# Redesigning a minibinder for a helix-turn-helix protein

The target is a helix-turn-helix type 11 domain-containing protein from the Terrabacteria group, possibly just one domain of it.

Target sequence: MDGGEDAQGANDDISKCNNCTLDCTLEELTLLRLLVSEPTMTQKQLAEALGVSERTVKTRTVDLQTRQLLHREGGRRNGRWVVPSVVQDELGVAG

Starting binder: SPDEEVKKIIRALQSGNLQKAFYAIMSLNRNLGRLDKLSVNTMRILIRALTDFIKKVAKASKTKPAKILAKIAAELARELIRYLKKRLKKAQ

All structures and binding changes here come from computation, not experiment.

## Variant 1

Would you expect F22Y and R30M to loosen the binder's hold on the target?

Result: No, they are predicted to tighten it. In the binder's second helix, Y22 keeps phenylalanine's packing against target T30 and adds a hydrogen bond. M30 gives up arginine's hydrogen bond to the target's C24 backbone but touches target L26 as well as L29, plausibly a better match for these leucines. The binder shifts, losing its E75 salt bridge to target R33. Both substitutions carry forward.

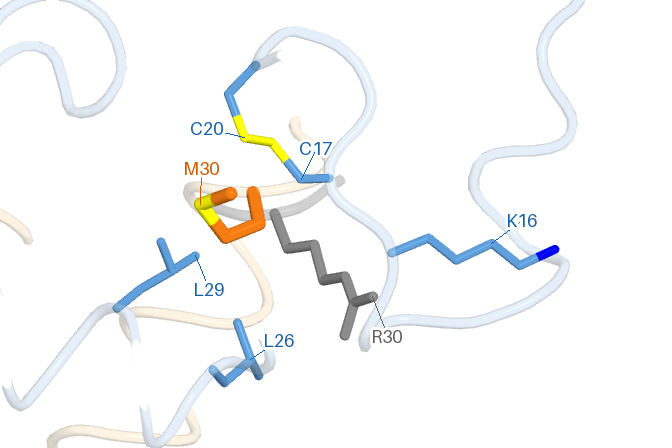
R30M near target L26 and L29, with the old binder overlaid on the new pose: old side chain gray, new orange, target blue. Throughout, dashed lines are the polar contacts of just the one model drawn; the text goes by what most predictions agree on, which may be fewer bonds.

## Variant 2

With M26W, N31H, K37L and L76W, is binding tightened or loosened?

Result: Greatly loosened, by the look of the prediction. No reliable bound arrangement emerges. Binder M26 had nestled against target L26, L29 and R33, where rigid tryptophan may not fit. The other three positions had little or no contact.

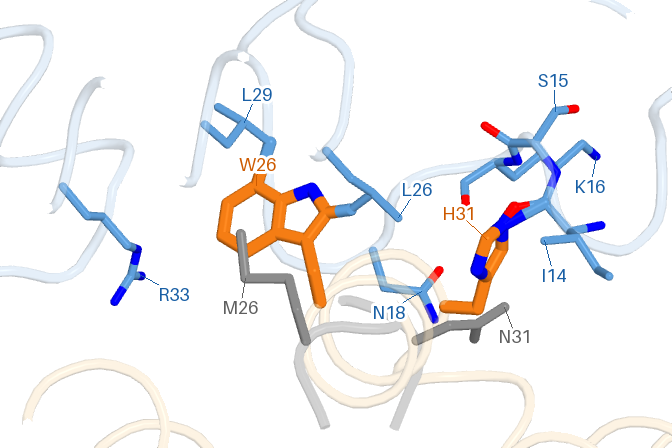
M26W and N31H with target N18, L26, L29 and R33.

## Variant 3

Are Y22S and L69I likely to make the binder stickier?

Result: No, likely far less sticky, with no dependable placement. Serine removes the ring that lay against target T30. In the binder's fifth helix, isoleucine reshapes the side chain meeting target L34 and A49. Either could spoil the fit.

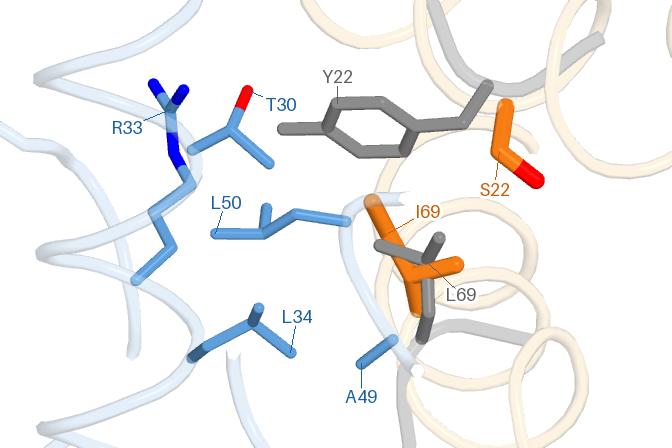
L69I and Y22S with target T30, L34 and A49.

## Variant 4

What do M26W and L76K do to binding?

Result: Decline. The predicted drop is steep, and the binder's position becomes uncertain. Tryptophan's second appearance at binder position 26 strengthens the suspicion of crowding, but K76 could also be repelled by target R33, which leucine had grazed.

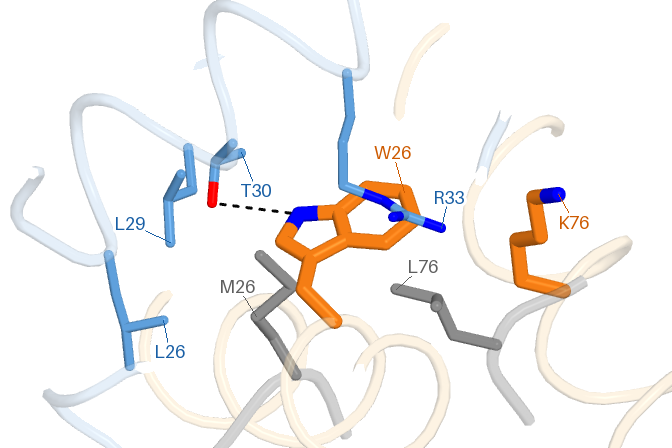
M26W and L76K with target L26, L29 and R33.

## Variant 5

True or false: Y23T, M30L, N31V and L76Y strengthen binding.

Result: False; predicted binding gets much weaker, with no convincing complex. Binder Y23 had covered target L26 and E27, which short threonine may not reach. Leucine also alters binder position 30, beside target L26 and L29. The other two positions were peripheral.

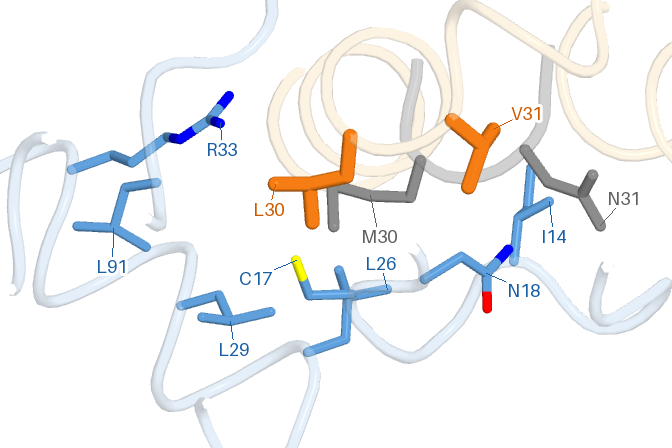
M30L and N31V with target L26, L29 and R33.

## Variant 6

Would you expect Q19E, P65H, I68V and L69A to loosen the hold?

Result: Yes, it loosens sharply in the model, leaving no clear docking position. Binder Q19 had hydrogen-bonded to the target's A49 backbone; glutamate cannot donate such a bond. Binder P65, I68 and L69 had together covered target L34, E38, M41, Q45, E48 and A49, so much of the packing changes too.

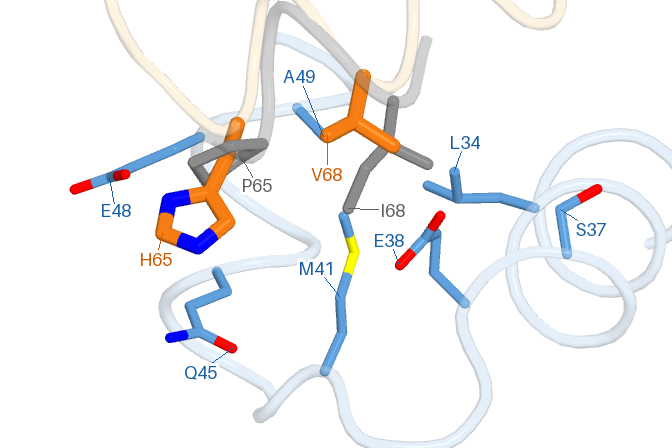
P65H and I68V with target E38, M41, Q45, E48 and A49.

## Variant 7

With T63H and I68N, is binding tightened or loosened?

Result: Much loosened, it appears, as the model cannot place the binder reliably. Histidine replaces the binder loop threonine that hydrogen-bonded to target E48. Polar asparagine probably suits target L34 and M41 less well than isoleucine did.

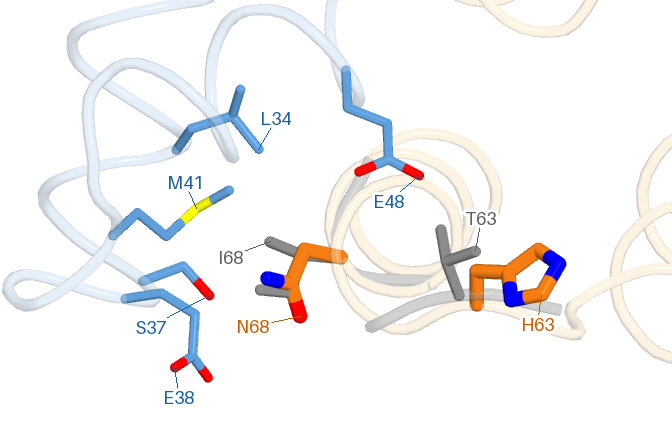
I68N and T63H with target L34, M41 and E48.

## Variant 8

Are S27N and P65D likely to make the binder stickier?

Result: No, likely much less sticky, with no settled binding mode. Binder S27 only brushed target L26, whereas P65 rested on target Q45, E48 and A49. Aspartate there may be repelled by E48, although it is not tested alone.

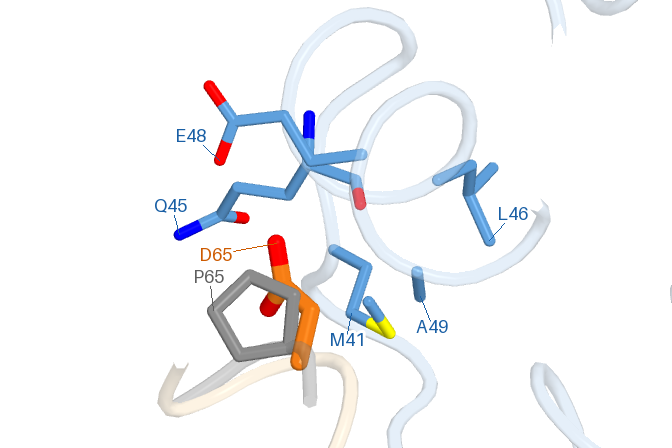
P65D with target Q45, E48 and A49.

## Variant 9

What do Q19H, I68V, I72P and L76I do to binding?

Result: Decline. The computed loss is large, and no trustworthy complex forms. Proline could disrupt the binder's fifth helix where I72 met target R33 and L34. Histidine may also miss glutamine's bond to the target's A49 backbone, obscuring any effect of the two milder swaps.

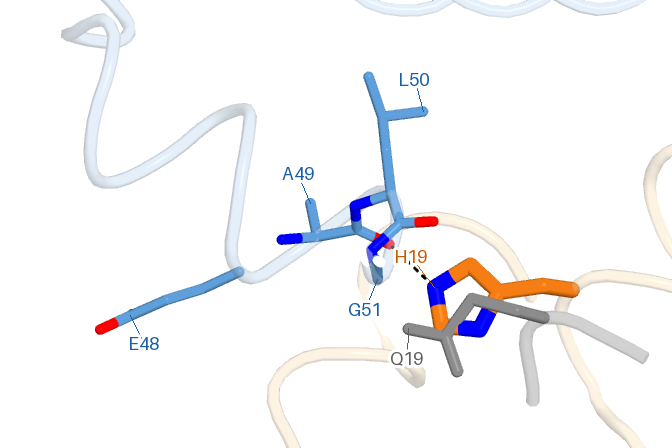
Q19H with target A49, L50 and G51.

## Variant 10

True or false: Y23R and A60L strengthen binding.

Result: True, predicted binding improves. Like tyrosine, binder R23 lies against target L26, but it also forms a salt bridge with target E27 and a hydrogen bond to the target's L50 backbone as the binder shifts. Position 60, in the binder's fourth helix, makes no lasting contact either way. Arginine is the more apparent explanation, though unproven, and both substitutions are kept.

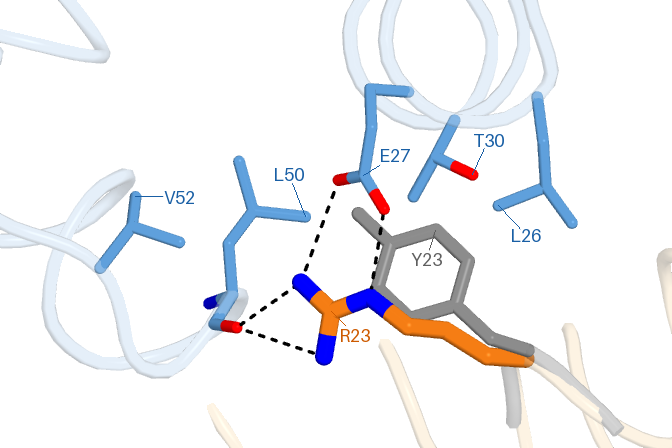
Y23R with target L26, E27 and L50.

## Variant 11

Would you expect S27E and R34Q to loosen the hold?

Result: Yes, the modelled hold loosens. Binder position 27 still just skims target L26, and binder position 34 remains without stable contact. Binder R23 loses its bond to the target's L50 backbone. Making the binder more negative may also be unhelpful against this acidic target.

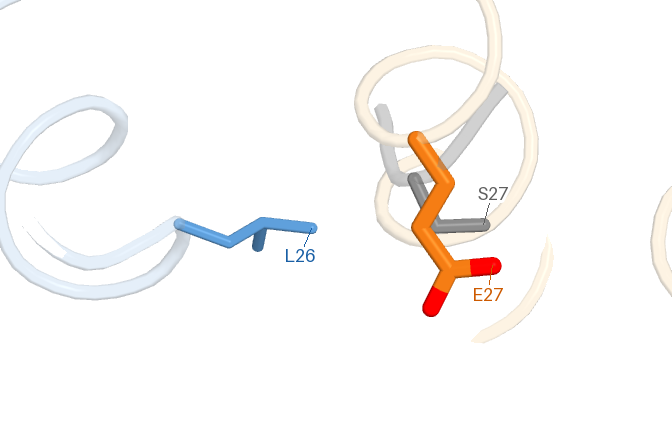
S27E beside target L26.

## Variant 12

With Y22R and E79Y, is binding tightened or loosened?

Result: Severely loosened, going by the prediction, which finds no firm placement. Binder E79 had no regular contact, so suspicion falls on losing the Y22 ring against target T30. Arginine could also be repelled by target R33.

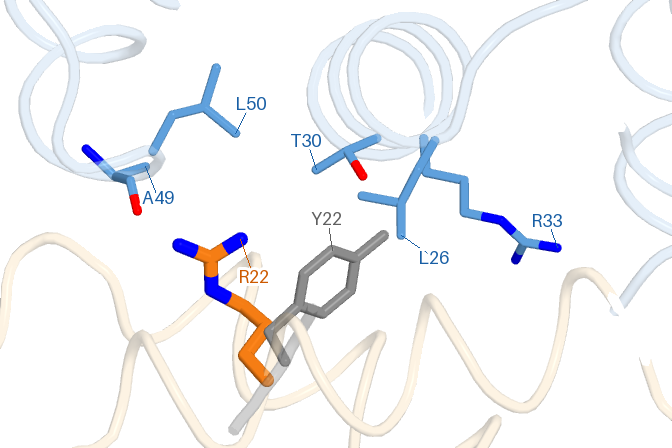
Y22R, overlaid on the earlier design's pose, with target T30, R33 and L50.

## Variant 13

Are L69I and L76H likely to make the binder stickier?

Result: No, likely far less sticky, with the complex unresolved. Binder L76 scarcely reached target R33, while L69 sat against target L34. L69I has now accompanied a large loss twice, hinting that leucine's shape matters, though neither variant isolates it.

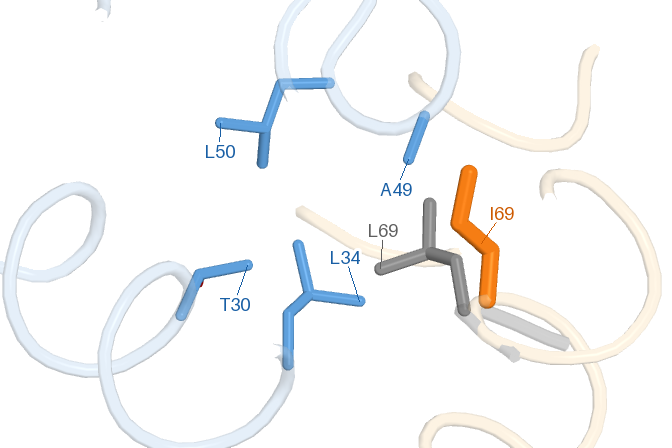
L69I, overlaid on the earlier design's pose, with target L34 and A49.

## Variant 14

What do S27F, T63S, I72V and L76M do to binding?

Result: Improvement. That is the prediction, and all four join the best design so far. Binder F27 lays a hydrophobic ring against target L26, which serine hardly reached. S63 preserves the hydrogen bond to target E48, V72 still meets target R33 and L34, and M76 remains marginal.

The binder shifts: its Y22 now bonds to the backbone of target T30 and also packs against target L34 and L50. Binder R23 loses its backbone bond, and M30 leaves target L26. Broader hydrophobic coverage may explain the gain.

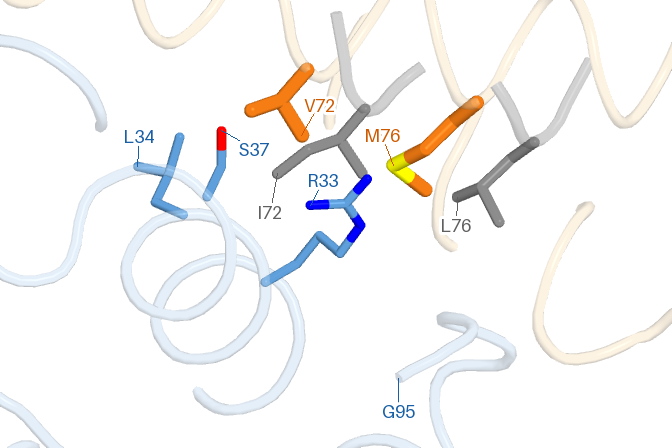
I72V and L76M with target R33, L34 and S37.

## Variant 15

True or false: Y22W, P65S, I68V and E75Q strengthen binding.

Result: False; predicted binding gets weaker. Binder W22 retains its bond to target T30 but exchanges packing on target L34 and L50 for R33. Neutral Q75 loses the salt bridge that binder E75 again makes with target R33. These losses may outweigh binder S65's new hydrogen bond to target E48. V68 keeps isoleucine's partners, target E38 and M41.

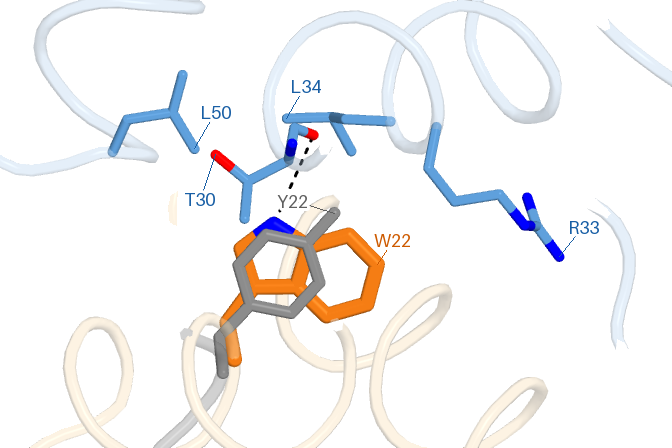
Y22W with target T30, R33, L34 and L50.

## Variant 16

Would you expect K8A and N29Q to loosen the hold?

Result: No, the predicted hold is about the same. Binder position 8 stays off the interface. Binder Q29 loses asparagine's hydrogen bond to the target's L91 backbone, suggesting that this bond contributes little. Neither substitution is kept.

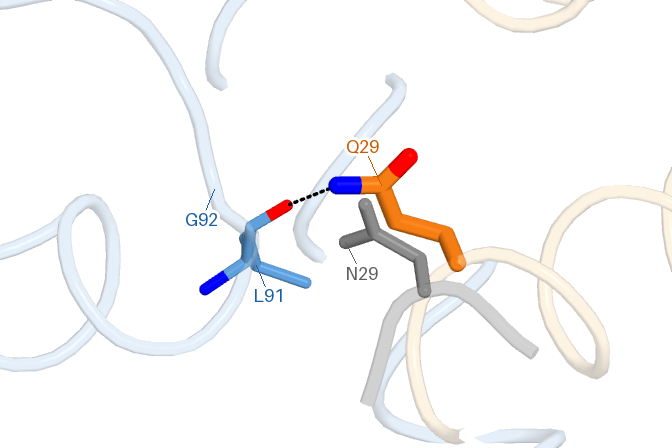
N29Q with target L91 and G92.

## Variant 17

With R34N and K71R, is binding tightened or loosened?

Result: Seemingly neither, in the model. Binder R71 preserves lysine's positive charge and salt bridge to target E38, while binder N34 only grazes target N18 and N19. The best design so far stays unchanged.

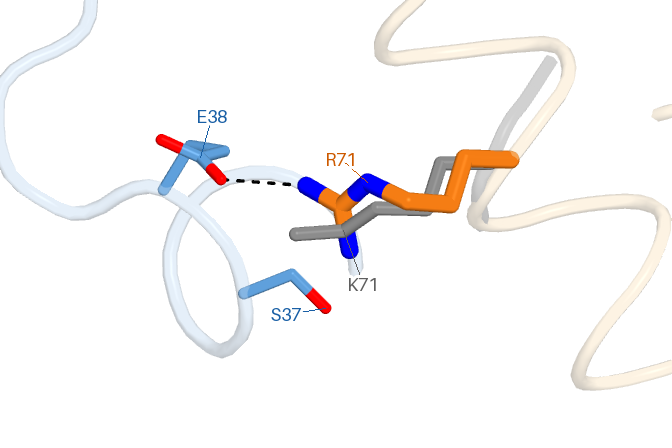
K71R with target S37 and E38.

## Variant 18

Are K8E, Q19K, P65L and E75D likely to make the binder stickier?

Result: No, likely much less sticky, with no credible docked structure. Binder K8 was off the interface, but Q19 bonded to target A49, P65 lay against target Q45, E48 and A49, and E75 paired with target R33. Leucine may be too bulky or aspartate too short; the causes cannot be separated.

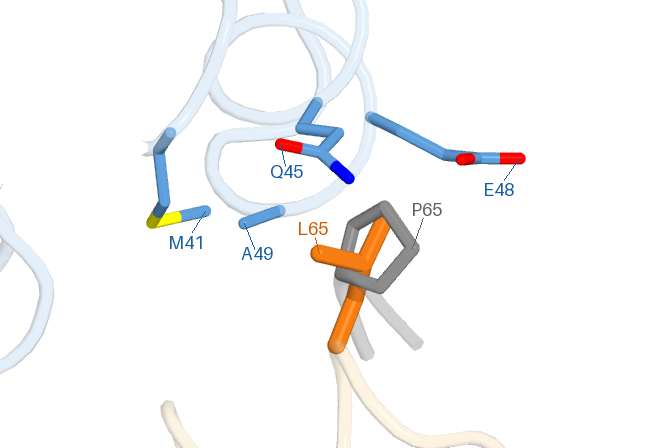
P65L with target Q45, E48 and A49.

## The best design

Variant 14 is the best overall, with far better predicted binding than the start and a confidently modelled interface. It carries F22Y, Y23R, S27F, R30M, A60L, T63S, I72V and L76M.

Final binder: SPDEEVKKIIRALQSGNLQKAYRAIMFLNMNLGRLDKLSVNTMRILIRALTDFIKKVAKLSKSKPAKILAKVAAEMARELIRYLKKRLKKAQ

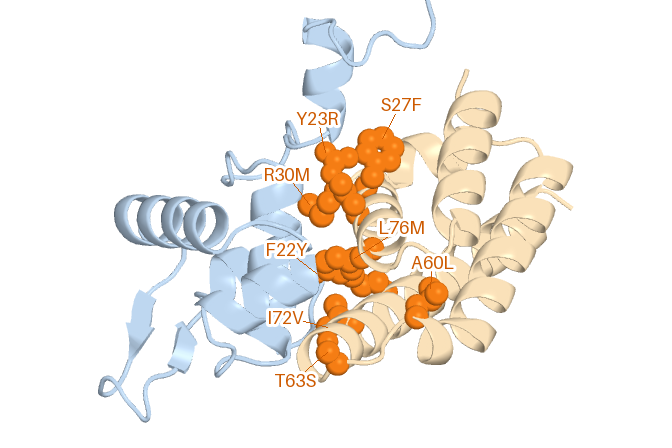
The final complex, with the target pale blue, the binder pale orange and side chains that differ from the start as orange spheres.

## What does this target want from a binder?

The predictions favor hydrophobic packing bordered by polar bonds, mainly from the binder's second and fifth helices. In the second, they favor tyrosine at 22 against target T30, L34 and L50, methionines at 26 and 30 with phenylalanine at 27 over target L26 and L29, and glutamine at 19 for the target's A49 backbone. In the fifth, they favor compact proline at 65, leucine at 69 and branched aliphatic residues at 68 and 72.

Around this core, binder R23 pairs with target E27, lysine or arginine at 71 with target E38, and binder E75 with target R33. A small hydroxyl side chain at 63 serves target E48.

The predictions disfavor replacing binder Q19 or Y22, tryptophan at 26, aspartate or bulky residues at 65, asparagine at 68, isoleucine or alanine at 69, and proline at 72. Every variant combines substitutions, so these individual preferences remain inferences.